# Editing a minibinder against the SSCRP protein of Ceratocystis

Target SSCRP sequence: MKFSLASTLLAAVAAVSAAPSKQLDDRSTPAELTFRFHAAAAQYDLSFPADGQFHETGNTELNVNLIDTPGINAMSQCEFKTNGAMALAPTLDTSGNPQVAVGPPQPIIAVKCWGSCVPIYGDCFINGVPQGACCSGYCAANKCRPFQVSVTY

Starting binder sequence: QPYRDIIALDEDGNYLDEFRVQGDGLSPEVAAALRAQIAALLKEARAEGIDEIYLIEEVRDDADVVTLRGRLRARLDEDDRLVTEPAPLPSN

Here is the predicted structure of the unmutated complex.
């Protein structure tokens, strides 16, 4: 099992970009997201719909290094606009909530997100049938689980 | 916006995580950040008994076409510093 193909994860990575949640297909209203953008000693929030449109942060001064991204799988379902190039990595806060690390620290000009995701402890599989991407990005034992990564810069 | 995804797999090919480089070029600062992010994954993977991972670079263009550009083997050395090397394709 473990070595087998979970396997499926390789295919799922490719498919995740194309497979939004099917569990609640009557949800036509975009999810409302609130992200928190962290700089060294300051932070700001942005609330915006996951409607596939860029929403400006209005903050071009703070050098953001970490973003709290609850309610969506930001690595697969969002795009962040910046003036400089950056590396993005998923991580978790100490409570298991999803985050995206940004390097090097720099202002985030805008963000857009789309789709929905299965919440932590929701079913990512039911009787072998996939239910959609986990908001955490981590599906294990048919449930979406917190993914813990130790961040060292 | 052009970007590149770095997909991390264990030795059996199971998905572990992914990283994204967004924007043009790979400045020394972006490269250092990416290497630090990969090292952090390796530290967490060590707790699960995984000492070595494979990194696959995927490039996505404006037409959403994904192209595989390289495969690296990655691990931590004795000082927890990232070591990478090319991972050759099976040749036989």
């Amino acid at each position: 099992m473990k070595f087998s193909l979970a396997s499926t994860l390789l295919a799922a990575v490719a498919a995740v970009s194309a497979a939004p949640s099917k569990q609640l297909d009557d949800r036509s209203t975009p999810a409302e997201l609130t992200f928190r953008f962290h700089a060294a000693a300051a932070q700001y929030d942005l609330s915006f719909p996951a409607d596939g449109q860029f929403h400006e942060t209005g903050n071009t001064e703070l050098n953001v290094n970490l973003i709290d991204t609850p309610g969506i799988n930001a690595m697969s379902q969002c795009e962040f606009k910046t003036n400089g190039a950056m590396a993005l990595a998923p991580t978790l806060d100490t409570s298991g909530n999803p985050q995206v690390a940004v390097g090097p620290p720099q202002p985030i000009i805008a963000v857009k997100c789309w789709g929905s995701c299965v919440p932590i402890y929701g079913d990512c599989f039911i009787n072998g049938v996939p239910q959609g991407a986990c908001c955490s990005g981590y599906c294990a034992a048919n449930k979406c689980r917190p993914f813990q990564v130790s961040v060292t810069y | 916006q052009p970007y590149r995804d770095i997909i991390a797999l264990d030795e059996d090919g199971n998905y572990l995580d992914e990283f994204r480089v967004q924007g043009d070029g790979l400045s020394p600062e972006v490269a250092a950040a990416l290497r630090a992010q990969i090292a952090a994954l390796l530290k967490e993977a060590r707790a699960e008994g995984i000492d070595e991972i494979y990194l696959i670079e995927e490039v996505r263009d404006d037409a959403d076409v994904v192209t595989l550009r390289g495969r690296l083997r990655a691990r931590l050395d004795e000082d927890d510093r990232l070591v990478t090397e090319p991972a050759p394709l099976p040749s036989n």

All structures and binding outcomes below were computed, and none was measured at the bench.

## Step 1: E18I

Binder E18, on the second strand, rested against target M75. Replacing it with isoleucine gave a better predicted binder, which became the template, the design on which further edits were made. I18 only grazed target M75 and P90, but the binder shifted and its E48 reached target V149. An uncharged side chain may have suited these nonpolar neighbours better.

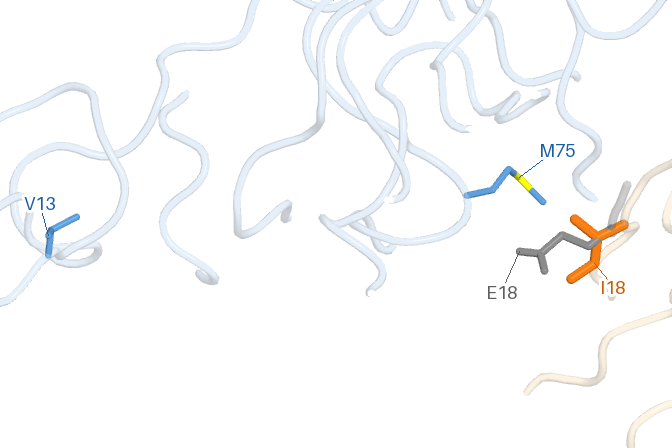
E18I, with the old side chain in gray, the new one in orange, and target V13 and M75 in blue. The close-ups each come from a single predicted structure, whose polar contacts are dashed; the description keeps to bonds found in a majority of the models.

## Step 2: Q37V

On the binder's first helix, Q37 lay against target A87 and A89 and hydrogen-bonded to the A87 backbone. The valine variant was a far poorer predicted binder and was dropped. It could not be placed reliably on the target. Valine's side chain cannot form that bond, on which this template may have depended, and its branching suits helices poorly.

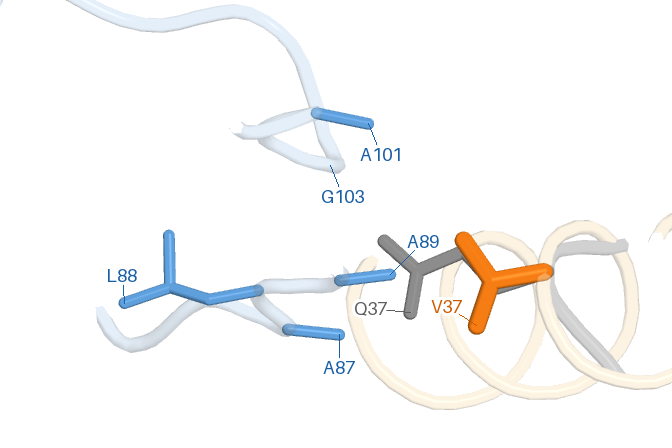
Q37V laid onto the earlier pose, near target A87 and A89.

## Step 3: E48Q

Binder E48, further along the helix, touched target V149 and S150. With glutamine there, the design was about as good a predicted binder as the template, which was retained. Q48 made no lasting contact, suggesting that the glutamate had contributed little at this stage.

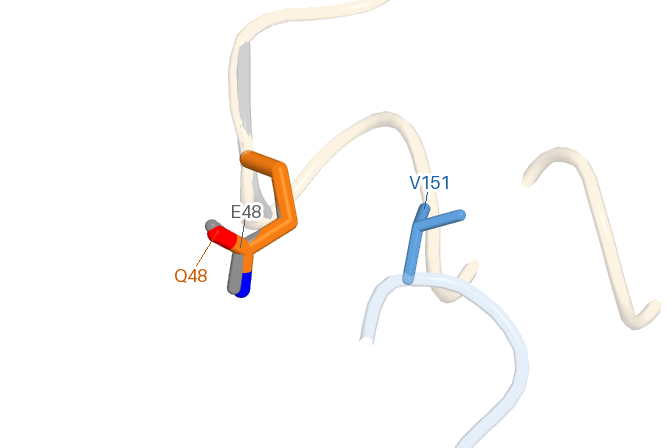
E48Q near target V151, with the old binder laid onto the new pose.

## Step 4: E29A, L34V and Q37R

In the binder's helix, E29 met target P104, L34 brushed A87, and Q37 held its contacts with A87 and A89. Editing all three produced a much poorer predicted binder, which was discarded. No dependable pose emerged. Losing the Q37 hydrogen bond would fit step 2, although the edits could not be separated.

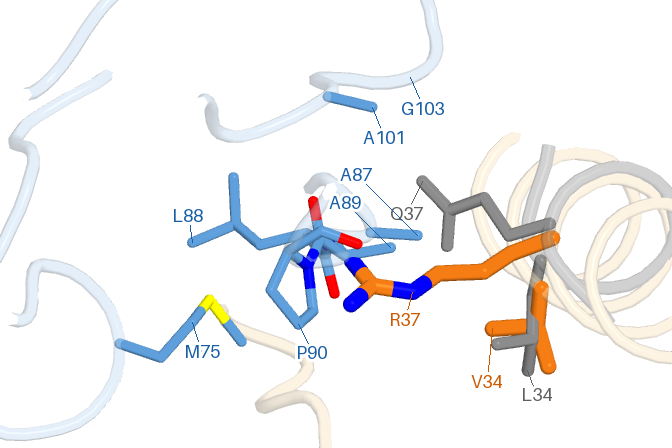
Q37R and L34V laid onto the earlier pose, near target A87, L88 and A89.

## Step 5: A33F

The binder's helical A33 touched only target G103. Phenylalanine made the design a better predicted binder and was carried forward. Its ring spread across target A87, A89, A101, V102 and G103, while binder L34 settled against A87. The mostly small residues of this patch probably left room for a broad nonpolar group. The gain came despite the loss of hydrogen bonds from binder Q1 and Q37.

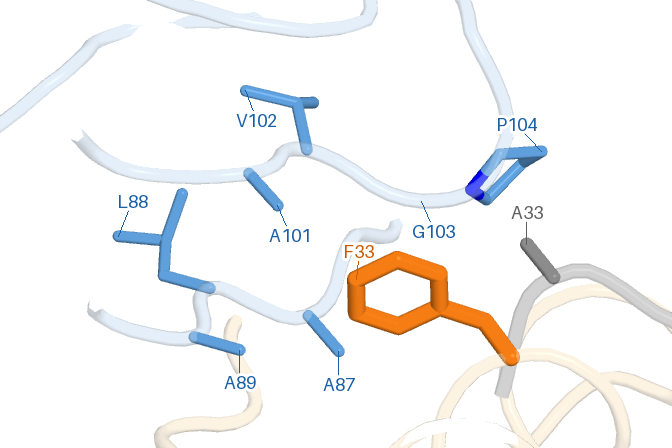
A33F with target A87, A89, A101, V102 and G103.

## Step 6: L41F

Binder L41, on the same helix, had no stable partner on the target. A better predicted binder resulted from the edit to phenylalanine, and it became the template. F41 reached target F147, plausibly through favorable contact between the rings. As the pose adjusted, binder D17 and F19 met target P90 and binder R20 bonded to the C78 backbone, although binder F33 left A89.

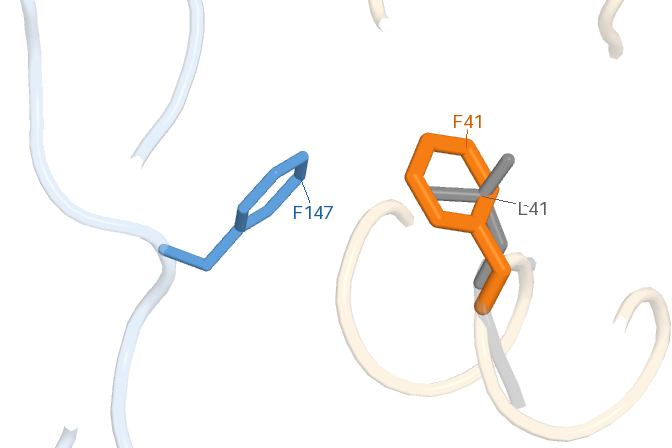
L41F and target F147, with the old binder laid onto the new pose.

## Step 7: I6F, Q37A and E48R

Binder I6, on the first strand, had no persistent target contact, and Q37 now touched only target A89. Binder E48 lay against target Y138 and F147, hydrogen-bonding to Y138 and the Q148 backbone. Together the edits yielded a better predicted binder, and all were kept.

F6 also lacked a steady partner, A37 scarcely reached A89, and R48 lay against both aromatic rings without the hydrogen bonds. These contacts did not explain the gain, and no single edit could be credited.

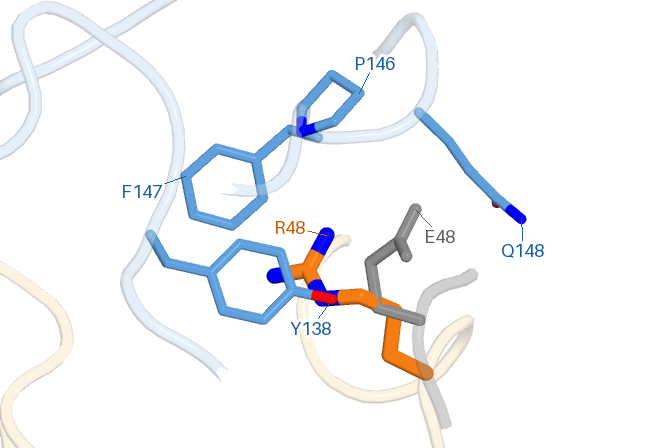
E48R with target Y138, F147 and Q148.

## Step 8: R20N, A36G and A40G

Binder R20, on the second strand, hydrogen-bonded to the backbone of target M75 and C78 and paired its own backbone with L88. The binder's helical A36 and A40 had no regular target contacts. This variant proved a far poorer predicted binder, so the template stood. N20 kept the L88 pairing but lost the bonds to M75 and C78, probably for lack of reach. The glycines may also have loosened the helix.

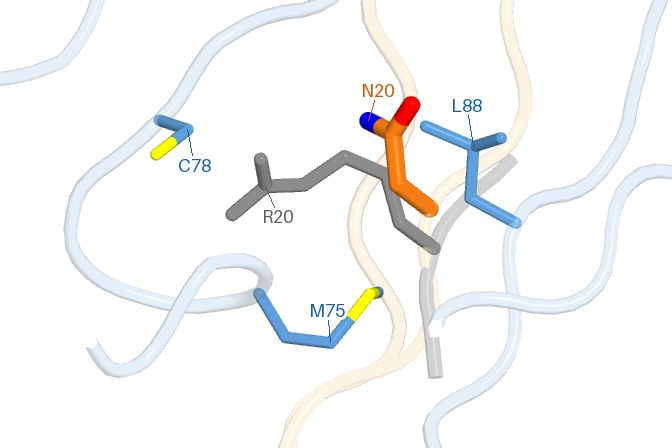
R20N with target M75, C78 and L88.

## Step 9: R20K, G23A and A37G

Binder R20, with its bonds to the target backbone, was edited alongside loop residue G23 and helical A37, which skimmed target A85 and A89 respectively. The result, a much poorer predicted binder, was set aside. K20 still bonded to M75 and L88 but not C78, and binder Q22 lost its bond to target F80. The light contacts at 23 and 37 persisted. Lysine may have been unable to bridge backbone groups as arginine's forked tip did, though the other edits could have contributed.

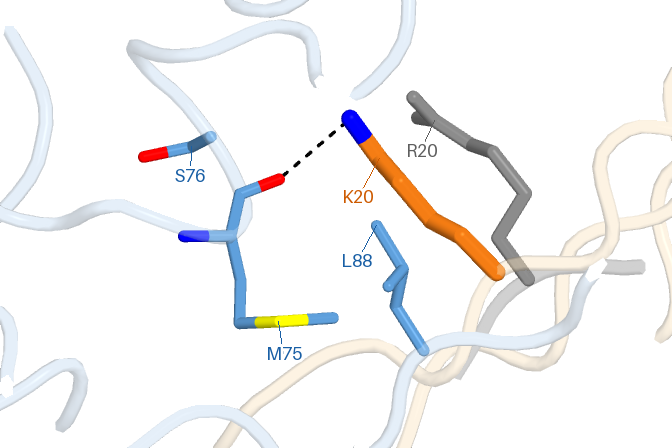
R20K near target M75, S76 and L88, with the old binder laid onto the new pose.

## Step 10: F19N

On the binder's second strand, F19 covered target A89 and P90. Asparagine left the design a far poorer predicted binder and was not adopted. N19 made only glancing contact with target M75, L88 and A89. New contacts from binder residues 14 to 16 to target C139, A140 and F147 apparently could not replace the lost nonpolar packing.

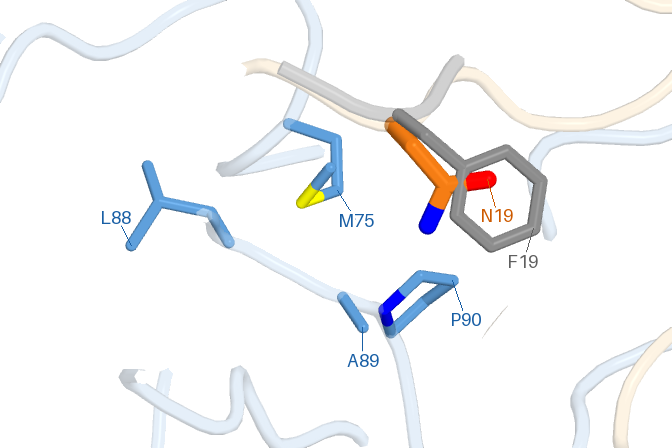
F19N near target A89 and P90, with the old binder laid onto the new pose.

## Step 11: Q1K, Q22L and A37Y

Binder Q1 bonded through its backbone to target E79, strand residue Q22 bonded to the backbone of target F80 and M86, and A37 grazed target A89. The combination was a much poorer predicted binder and was discarded. Y37 gained contact with target A89, T91 and A101, but K1 disengaged, and L22 kept M86 while losing F80. Leucine's lack of an amide, or displacement by the bulky tyrosine, might have been responsible.

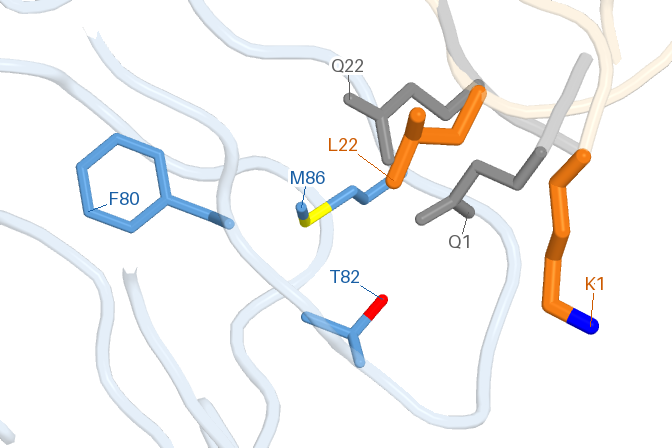
Q22L and Q1K near target F80, T82 and M86, with the old binder laid onto the new pose.

## Step 12: Q1G, Y3N and D24M

Binder Q1 bonded to target E79, which binder Y3 lightly touched, while loop residue D24 brushed target A85. These edits made a poorer predicted binder, leaving the template unchanged. G1 only skimmed E79, N3 had no stable contact, and M24 remained marginal at A85. A looser hold near E79 was one possible cause, but no edit was tested alone.

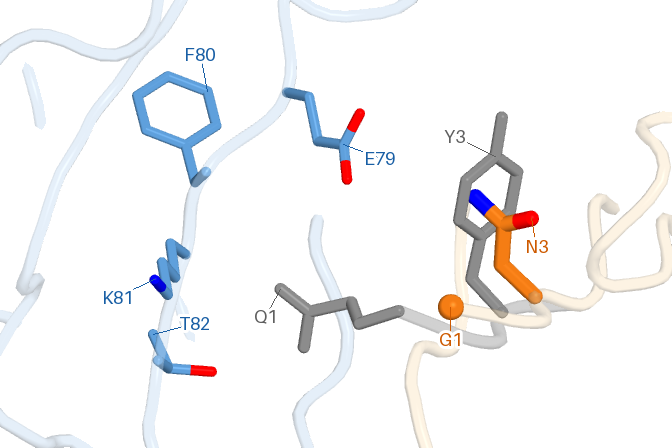
Q1G and Y3N with target E79, F80, K81 and T82.

## Step 13: R20Q

Here binder R20, which linked target M75, C78 and L88, was edited by itself. With glutamine the design was a far poorer predicted binder, and arginine stayed. Q20 preserved only the backbone pairing with L88. As with asparagine and lysine, the bridge between M75 and C78 was lost, suggesting that it required both arginine's length and its several hydrogen-bond donors.

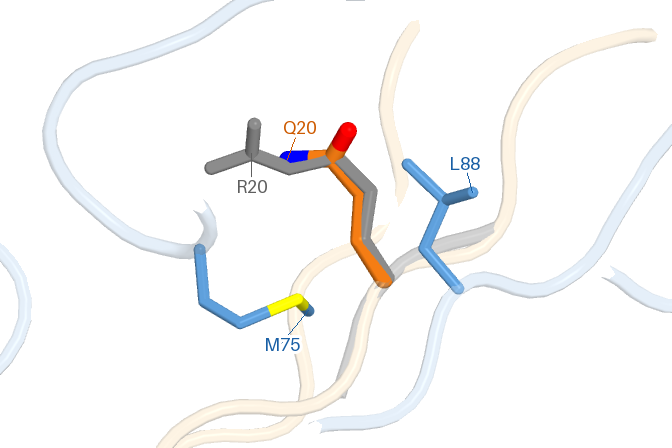
R20Q near target M75 and L88, with the old binder laid onto the new pose.

## Step 14: Q1G, Y15F and F33E

In the template, Q1 bonded to target E79, loop residue Y15 grazed target S76, and F33 covered target A87 and A101 to G103. A much poorer predicted binder emerged and was not kept. G1 retained the E79 bond this time, and F15 met target G137. E33 touched only G103 and P104, so placing a charge on this nonpolar patch was the likeliest cost, though not an isolated one.

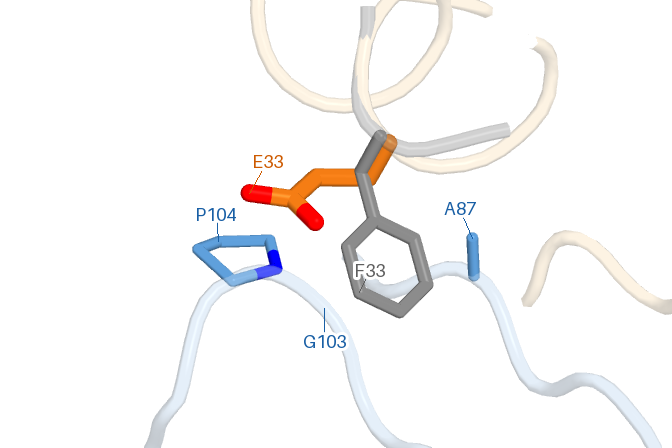
F33E near target A87, G103 and P104, with the old binder laid onto the new pose.

## Step 15: F33A

Binder F33, spanning target A87, A101, V102 and G103, was returned to alanine. The reversion was a far poorer predicted binder, and the template was retained. A33 reached only G103, supporting the inference from step 5 that the ring's broad coverage mattered.

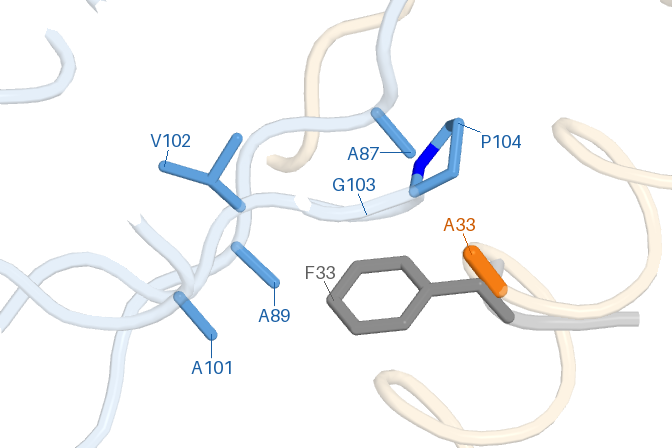
F33A with target A87, A101, V102 and G103.

## The final design and what the target favored

The best design was the template from step 7, a far better predicted binder than the start, with a confidently modelled interface. It carried I6F, E18I, A33F, Q37A, L41F and E48R.

Final sequence: QPYRDFIALDEDGNYLDIFRVQGDGLSPEVAAFLRAAIAAFLKEARARGIDEIYLIEEVRDDADVVTLRGRLRARLDEDDRLVTEPAPLPSN

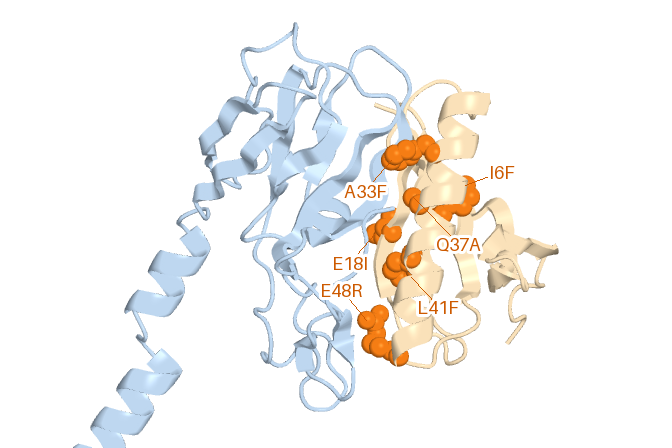
The final complex, with the target in pale blue, the binder in pale orange and side chains differing from the start as orange spheres.

The predictions favored a binder strand paired with the backbone of target M86 and L88. Along it, they preferred isoleucine to glutamate at 18, near target M75, an aromatic ring at 19 over A89 and P90, and arginine at 20 to bridge M75 and C78. Glutamine at 22, bonded to target F80, also appeared useful, though it was never edited alone.

On the binder's helix, they favored phenylalanine at 33, across target A87 and A101 to G103, and at 41, although its contact with target F147 was not evident in the final interface. Alanine at 37 and arginine at 48, beside target Y138 and F147, were supported only as part of a combined edit. The predictions argued against small or polar replacements at 19 and 33, shorter side chains at 20, and removing Q37 while it still bonded to the target.